# Designing a nanobody against a putative pterin-4-alpha-carbinolamine dehydratase

The target is a putative pterin-4-alpha-carbinolamine dehydratase from a Nitrososphaerota archaeon. The site is a mostly helical surface with several acidic side chains among polar and aromatic ones.

Target sequence: MSVVKLLTKAKIESELKELDGWKLDRDFITKTFEFKTFMAGIRFVNDVAQIAEEEEHHPDIHIRYTTIRLSIQTHSEGGVTEWDIGLARRIENFLHQNPVTMR

Starting nanobody: QVQLQESGGGLVQAGGSLRLSCAASGSSIRYRTVTWYRQAPGKQREWVATMMFGDRKTYASSVEGRFTLSRDNAKNTVYLQMNSLKPEDTAVYYCNLYRARQEYWGQGTQVTVSS

The predicted pose of the binder on its target:
């Protein structure tokens, strides 16, 4: 059983340099995605949901028409841990393998 | 513990077909992303195809139209049907899945396509 710990702001910022568009916002990491159609955004949400289930770690998902914002933290720790960075990285790897339209 | 085992590889002539299997134990594949990679001698491992929840399938451009993914949840197995094989498809093929932030790989199965 591993114990997950809050990351320092410096460590988070370093990790986010490799995660294009992800930003630290207080105690969450967040990224906003824009889609050409509502259904493209919904399909992306379903893909993210599957990844989250596999990771056993889930983001907040905000849907505003064709704009999807993901916000991730480890709620039991009240901030950002390696689990949050890992989930973001999994999502970005998926997008690389599935070049769906983001506009 | 999650274990993956690939099978179905072998020697086949160009233009032929093979069906690879990725059998899993210790985790259901039903709600899991299962990915095929391959590695030819002296080359980096490359992505081949991904089977997602809900049977969504994506393929590398080099194999699209020739390779087809399918899944048998009762047998806990993902299949890669490989048609119109080319010498360039010669590689060790691996399947992979993620569970609880860990990545699991099979041992690989050799596919050799002769001209």
């Amino acid at each position: 059983m591993s114990v997950v710990k809050l990351l320092t702001k410096a460590k988070i910022e370093s990790e986010l340099k490799e995660l294009d568009g992800w930003k630290l916002d207080r105690d969450f990491i967040t990224k906003t995605f824009e889609f050409k159609t509502f259904m493209a955004g919904i399909r992306f949400v379903n893909d993210v949901a599957q990844i989250a289930e596999e990771e056993e770690h889930h983001p907040d998902i905000h849907i505003r028409y064709t704009t999807i914002r993901l916000s991730i933290q480890t709620h039991s720790e009240g901030g950002v841990t390696e689990w949050d960075i890992g989930l973001a990285r999994r999502i970005e790897n998926f997008l690389h393998q599935n070049p769906v339209t983001m506009r | 513990q999650v274990q993956l085992q690939e099978s179905g590889g072998g020697l086949v002539q160009a233009g032929g077909s093979l069906r690879l299997s990725c059998a899993a134990s210790g985790s259901s594949i039903r709600y899991r992303t299962v990915t095929w990679y391959r590695q030819a001698p002296g080359k980096q491992r490359e992505w081949v195809a991904t089977m997602m929840f809900g049977d969504r399938k994506t393929y590398a451009s080099s194999v699209e139209g020739r390779f087809t993914l399918s899944r048998d949840n009762a047998k806990n197995t993902v299949y890669l049907q490989m048609n119109s094989l080319k010498p360039e498809d010669t590689a060790v093929y691996y399947c992979n899945l993620y569970r609880a932030r860990q990545e699991y790989w099979g041992q690989g199965t050799q596919v050799t396509v002769s001209s």

Numbering runs sequentially along each chain, with no antibody scheme applied. The binder's CDR1 loop meets target Glu54, CDR2 reaches target Asp47, Gln50, Phe94, Gln97 and Asn98, and CDR3 lies against target Glu54, Glu55, Trp83 and Arg90.

Every structure here, like every gain, loss or tie, is a computed estimate rather than a measurement. Each variant is built from and compared with the template, meaning the best design so far.

## CDR1 and the base of CDR3

Q: Binder Arg32 in CDR1 just grazes target Gln50 and Glu54. What does p.Arg32Glu do?

A: It underperforms in silico and is dropped. The variant cannot be placed on the target with confidence. A plausible cause is repulsion, since the swap puts a negative charge beside target Glu54.

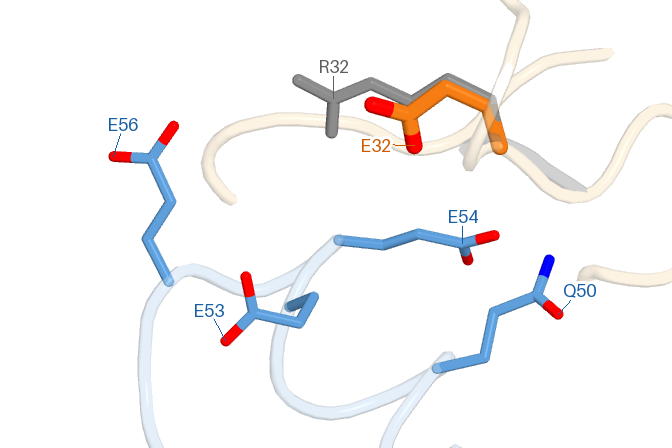
The p.Arg32Glu swap overlaid on the template's pose, with the old side chain gray, the new one orange, and target Gln50, Glu53, Glu54 and Glu56 blue. Dashes in these pictures mark polar contacts in a single prediction; the text goes by what most predictions agree on, which may be fewer bonds.

Q: Binder Tyr98 in CDR3 rests against target Arg90. How does p.Tyr98His fare?

A: The swap is computed to be favorable, and His98 enters the template. It still rests against Arg90. The smaller ring may fit this polar spot more comfortably, but the contacts do not explain the gain.

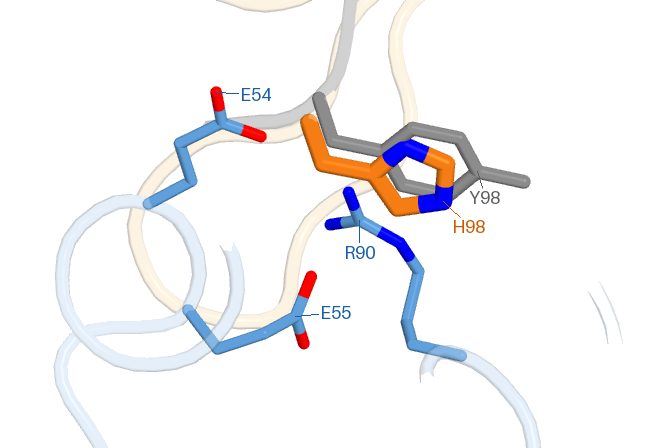
The p.Tyr98His swap beside target Glu54, Glu55 and Arg90.

Q: Binder Arg32 now lies against target Glu54, while Thr58 in CDR2 touches and hydrogen-bonds to target Asn98. What follows from p.Arg32Phe with p.Thr58Ser?

A: The variant scores far below the template, which stays. No reliable binding arrangement emerges. Losing a positive charge near Glu54 may be responsible, though the loss of threonine's methyl group could contribute.

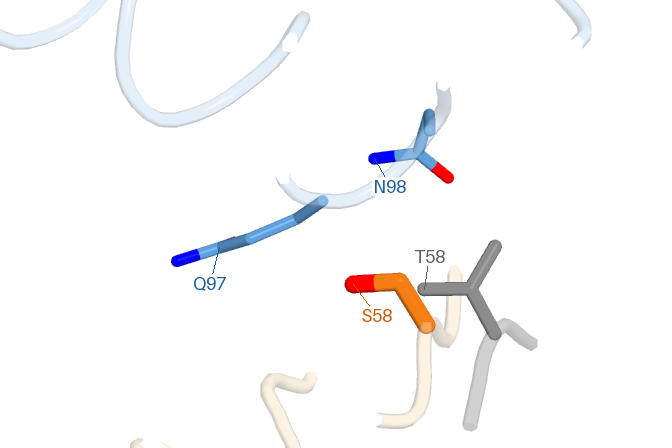
The p.Thr58Ser swap near target Gln97 and Asn98.

## CDR2 and the loops facing the acidic residues

Q: What if binder Thr58, the hydrogen-bond partner of target Asn98, changes alone through p.Thr58Leu?

A: The predicted effect is about neutral, and the template keeps Thr58. Leucine gives up the hydrogen bond but nestles against target Phe94 and Asn98, so added nonpolar contact may offset the polar loss.

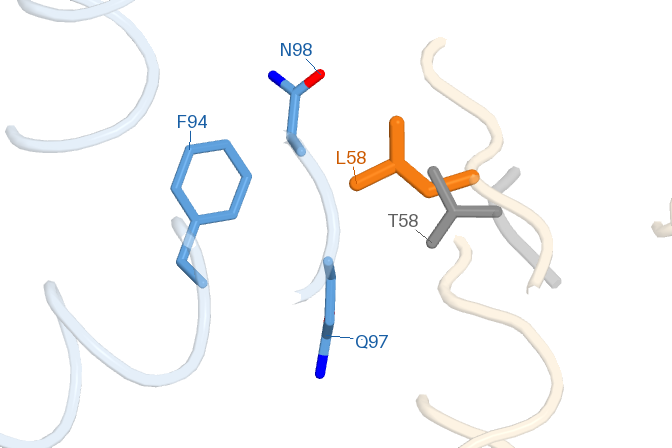
The p.Thr58Leu swap with target Phe94, Gln97 and Asn98.

Q: Binder Tyr31 in CDR1 brushes target Gln50 and Glu54. In CDR3, Ala100 pairs backbones with target Glu54 and touches Glu56, while binder Arg101 hydrogen-bonds to the backbone of target Glu55 and Glu56 and leans on Glu55 and Trp83. What comes of p.Tyr31Glu, p.Ala100Tyr and p.Arg101Lys?

A: The combination is expected to reduce affinity and is set aside. Glu31 makes a backbone hydrogen bond to target Gln50, and Tyr100 preserves alanine's contacts. Lys101 still reaches Trp83 and the Glu55 backbone but loses arginine's other interactions. That thinner network, or the extra negative charge, may explain the decline.

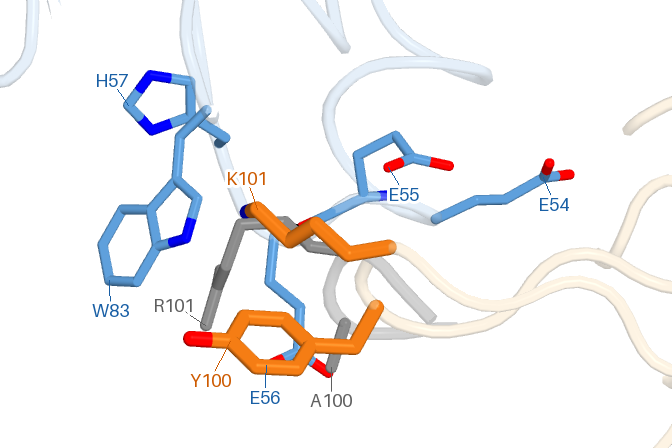
The p.Arg101Lys and p.Ala100Tyr swaps alongside target Glu54, Glu55, Glu56 and Trp83.

Q: Binder Arg56 in CDR2 forms a salt bridge with target Asp47. Binder Tyr31 skims target Gln50 and Glu54, and Arg99 in CDR3 skims target Glu54 and Glu56. How do p.Tyr31Phe, p.Arg56Lys and p.Arg99Lys perform?

A: This variant outperforms the template in silico and replaces it. Phe31 makes a backbone hydrogen bond to Gln50, Lys56 keeps the salt bridge, and Lys99 stays peripheral. Elsewhere, binder Arg101 shifts its packing from target Glu55 to His57, and binder Thr58 loses its hydrogen bond to target Asn98. These charge-preserving swaps may let the loops settle better, but none can be credited alone.

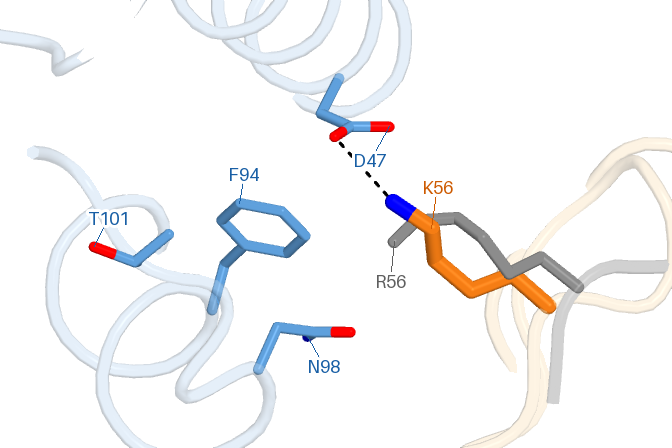
The p.Arg56Lys swap with target Asp47, Phe94 and Asn98.

Q: Binder Arg32 touches target Glu54, Phe53 in CDR2 covers target Gln50, and binder Arg101 engages target Glu55, Glu56, His57 and Trp83. What happens with p.Arg32Asp, p.Phe53Val and p.Arg101Lys?

A: The predicted effect is strongly negative, so none is kept. The complex is too uncertain to assign contacts. Charge reversal beside Glu54 is again a suspect, perhaps compounded by the shorter side chains at binder positions 53 and 101.

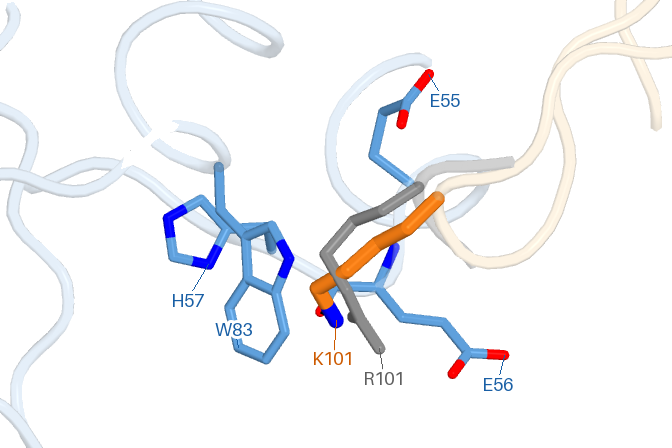
The p.Arg101Lys swap near target Glu55, Glu56, His57 and Trp83.

Q: Binder Ile29 in CDR1 has no lasting contact with the target. Binder Lys56 pairs with target Asp47, and binder Lys99 grazes target Glu54 and Glu56. What about p.Ile29Leu, p.Lys56Ser and p.Lys99Arg?

A: Together they are computed to be highly unfavorable, and the template stands. Neither Leu29 nor Ser56 consistently reaches the target, and Arg99 only brushes Glu54. The lost salt bridge is the likeliest cause, as serine is short and uncharged, though that swap is not tested alone.

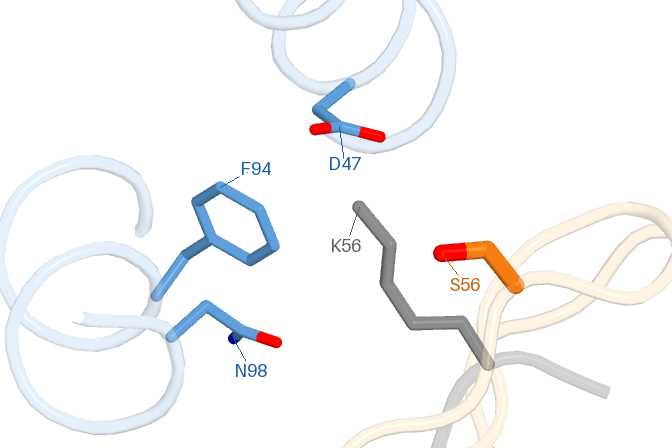
The p.Lys56Ser swap with target Asp47, Phe94 and Asn98.

Q: Binder Arg101 hydrogen-bonds to the backbone of target Glu55 and Glu56 and lies against His57 and Trp83. What does p.Arg101Lys do by itself?

A: It scores below the template, so arginine stays. Lysine retains the packing and the bond to Glu56 but loses the hydrogen bonding to Glu55. Since the charge is unchanged, arginine's advantage probably lies in its broad guanidinium group, which can donate hydrogen bonds across a wider span.

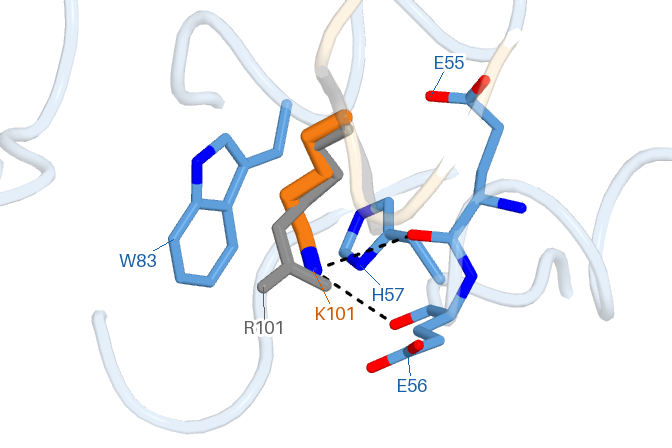
The p.Arg101Lys swap beside target Glu55, Glu56, His57 and Trp83.

Q: Binder Arg32 rests on target Glu54, and Thr50 in CDR2 hydrogen-bonds to target Gln97. What is the effect of p.Arg32His with p.Thr50Asp?

A: The pair is expected to reduce affinity sharply and is discarded. The nanobody's placement becomes uncertain. Histidine is mostly neutral and aspartate is negative, so both swaps may worsen the charge match with this acidic site.

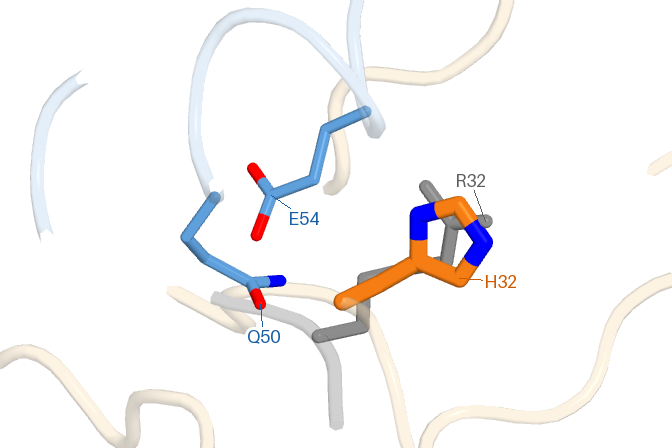
The p.Arg32His swap near target Gln50 and Glu54.

## Around target Gln50 and the Glu54–His57 stretch

Q: Binder Phe31 makes a backbone hydrogen bond to target Gln50, which binder Phe53 also touches. Binder Ala100 meets target Glu54 and Glu56. How do p.Phe31Tyr, p.Phe53Tyr and p.Ala100Asn fare?

A: The variant scores about level with the template and is not adopted. Tyr31 and Asn100 keep the existing contacts, whose backbone bonds need no particular side chain. Tyr53 adds contact with target Asn46 and Asp47, hydrogen-bonding to the latter, while binder Arg101 moves its packing from target His57 to Glu55. The new bond may only repay the cost of taking polar groups out of water.

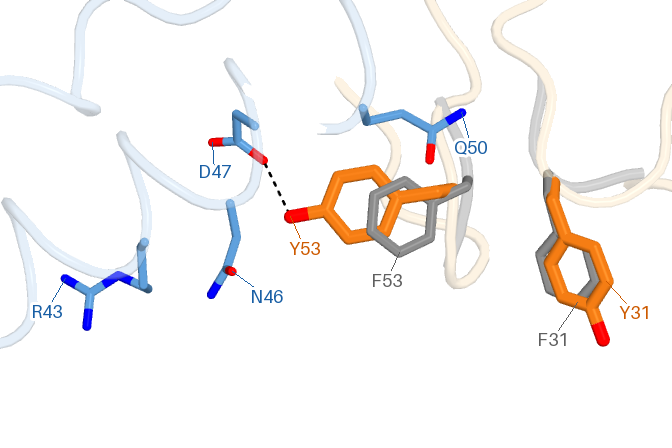
The p.Phe53Tyr and p.Phe31Tyr swaps with target Asn46, Asp47 and Gln50.

Q: Binder Phe53 sits against target Gln50, and binder Lys99 lightly touches target Glu54 and Glu56. What results from p.Phe53Thr with p.Lys99Tyr?

A: The pair underperforms in silico, leaving the template unchanged. Thr53 touches and hydrogen-bonds to Gln50, and Tyr99 remains at the margin. The contacts show no clear cause, but removing a positive charge near the target's glutamates could be costly.

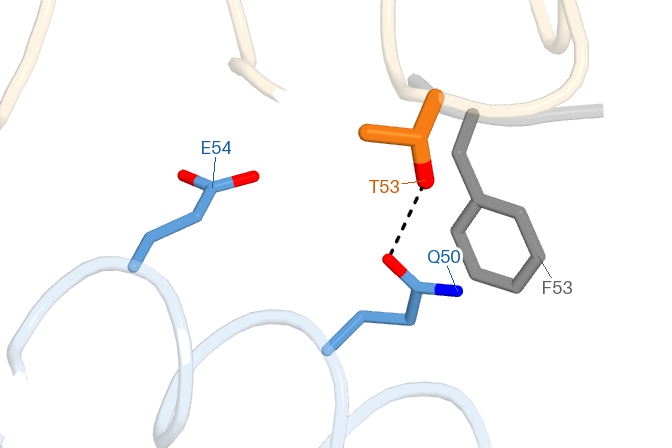
The p.Phe53Thr swap beside target Gln50 and Glu54.

Q: Binder Gln102 in CDR3 makes no persistent contact, and binder Phe53 still covers target Gln50. What if p.Phe53Thr is paired with p.Gln102Lys?

A: The predicted effect is positive, and both swaps join the template. Thr53 rests on Gln50, Lys102 has no stable partner, and binder Thr58 stops packing against target Asn98. These contacts do not account for the gain. Longer-range attraction between lysine and the acidic surface is possible, though neither swap is isolated.

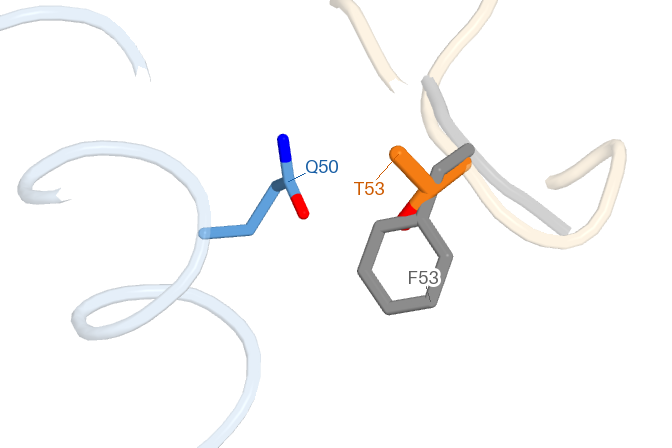
The p.Phe53Thr swap next to target Gln50.

Q: Binder Phe31 bonds to target Gln50, binder Thr58 now bonds to the backbone of target Gln97, and binder Arg101 holds target Glu55, Glu56, His57 and Trp83. What do p.Phe31Leu, p.Thr58Arg and p.Arg101Glu do?

A: They score far below the template and are not kept. No dependable complex is predicted. Glutamate at binder position 101 is a likely culprit, since its side chain cannot donate arginine's hydrogen bonds and faces like charges, but the other swaps may share the blame.

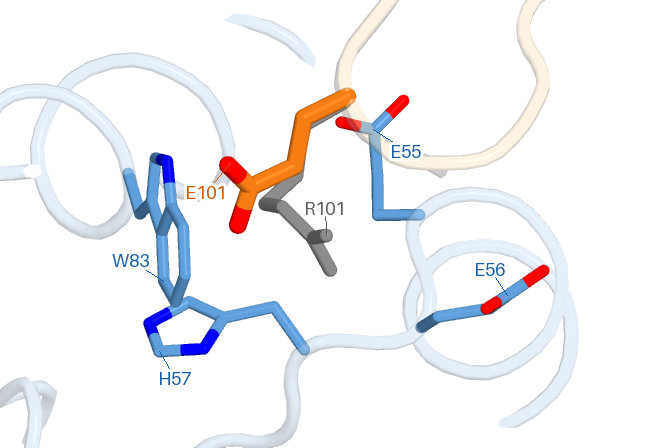
The p.Arg101Glu swap overlaid on the template's pose, near target Glu55, Glu56, His57 and Trp83.

Q: Binder Thr53 touches target Gln50, and binder Lys56 bridges to target Asp47. What happens when p.Thr53Phe and p.Lys56Arg restore the starting residues?

A: The reversal is computed to be unfavorable, so Thr53 and Lys56 remain. The restored residues keep the same partners, binder Thr58 regains contact with target Asn98, and binder Arg101 trades packing on target His57 for Glu55. The smaller pair may fit CDR2 better, although the contacts give no clear reason.

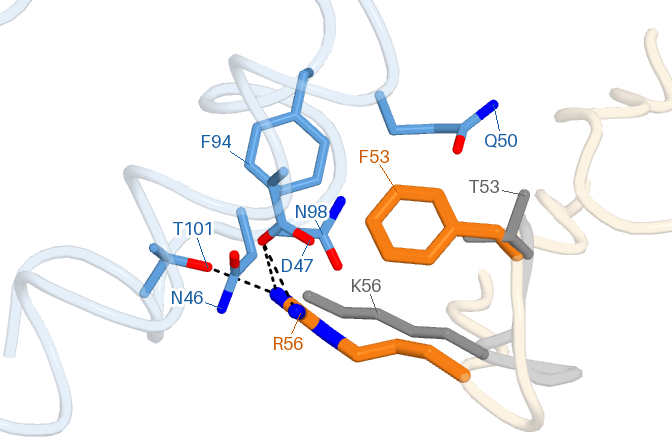
The p.Lys56Arg and p.Thr53Phe swaps with target Asp47, Gln50, Phe94 and Asn98.

Q: Binder Thr33 in CDR1 hydrogen-bonds to target Glu54 through backbone and side chain. Binder Lys56 pairs with target Asp47, and binder Ala100 meets target Glu54 and Glu56. What follows from p.Thr33Lys, p.Lys56Arg and p.Ala100Gln?

A: The variant underperforms badly in silico and is dropped. Its position on the target is unresolved. Other variants dock with Arg56 or with larger residues at position 100, so suspicion falls on Lys33. Despite its positive charge, it may be too long to replace threonine's close bonding to Glu54.

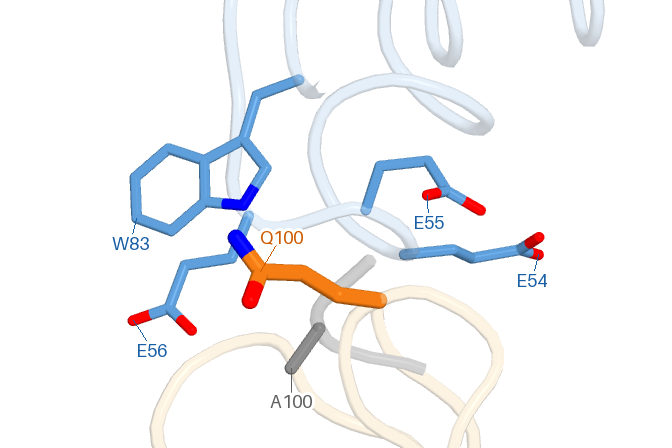
The p.Ala100Gln swap near target Glu54, Glu55, Glu56 and Trp83.

Q: Binder Arg32 leans on target Glu54, and binder Arg101 bonds to the target backbone at Glu55 and Glu56, beside His57 and Trp83. How do p.Arg32Phe and p.Arg101Phe perform?

A: They are expected to reduce affinity greatly, and the template holds. The predicted arrangement is too doubtful to interpret. Phenylalanine offers a flat surface but no charge or side-chain hydrogen bonds, which probably makes it a poor substitute here.

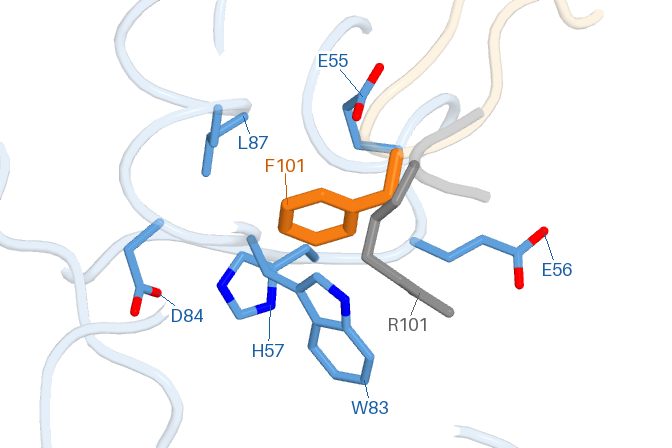
The p.Arg101Phe swap overlaid on the template's pose, near target Glu55, Glu56, His57 and Trp83.

## The whole interface

The best design overall is: QVQLQESGGGLVQAGGSLRLSCAASGSSIRFRTVTWYRQAPGKQREWVATMMTGDKKTYASSVEGRFTLSRDNAKNTVYLQMNSLKPEDTAVYYCNLHKARKEYWGQGTQVTVSS

It carries p.Tyr31Phe, p.Phe53Thr, p.Arg56Lys, p.Tyr98His, p.Arg99Lys and p.Gln102Lys. It scores far above the starting nanobody, and its interface is predicted with moderate confidence.

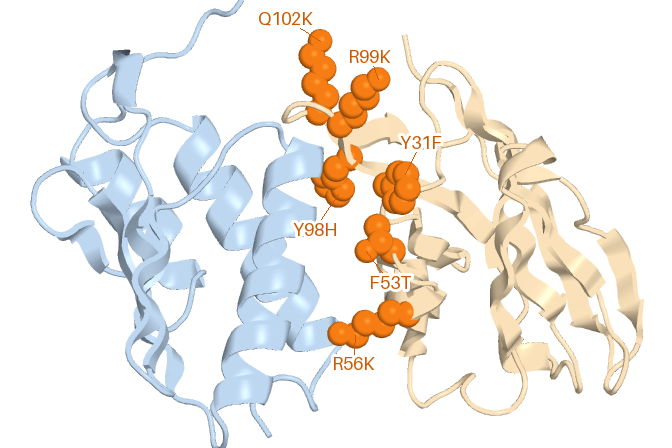
The final complex, with the target pale blue, the binder pale orange, and side chains that differ from the start as orange spheres.

The predictions favor a binder that meets this acidic site with positive charge and well-placed hydrogen bonds. Binder Arg101 has the clearest support: it bonds to the backbone of target Glu55 and Glu56, lies against His57 and Trp83, and outperforms even lysine. Around target Glu54, the favored binder has Arg32, a small hydroxyl-bearing Thr33 and the backbone of residue 100. Binder Lys56 supplies the salt bridge to target Asp47.

Histidine is preferred to tyrosine at binder position 98, against target Arg90. Binder Phe31, Thr53, Lys56, Lys99 and Lys102 are favored only as parts of combinations, and position 58 tolerates leucine. Binder Trp47 and Thr50 meet target Gln97, and binder Met52 meets target Phe94, though their separate contributions are untested.

The predictions argue against replacing binder Arg32 or Arg101 and, on evidence from combined swaps, against adding acidic residues to the loops, giving up the salt bridge to target Asp47, or putting a long side chain at binder position 33.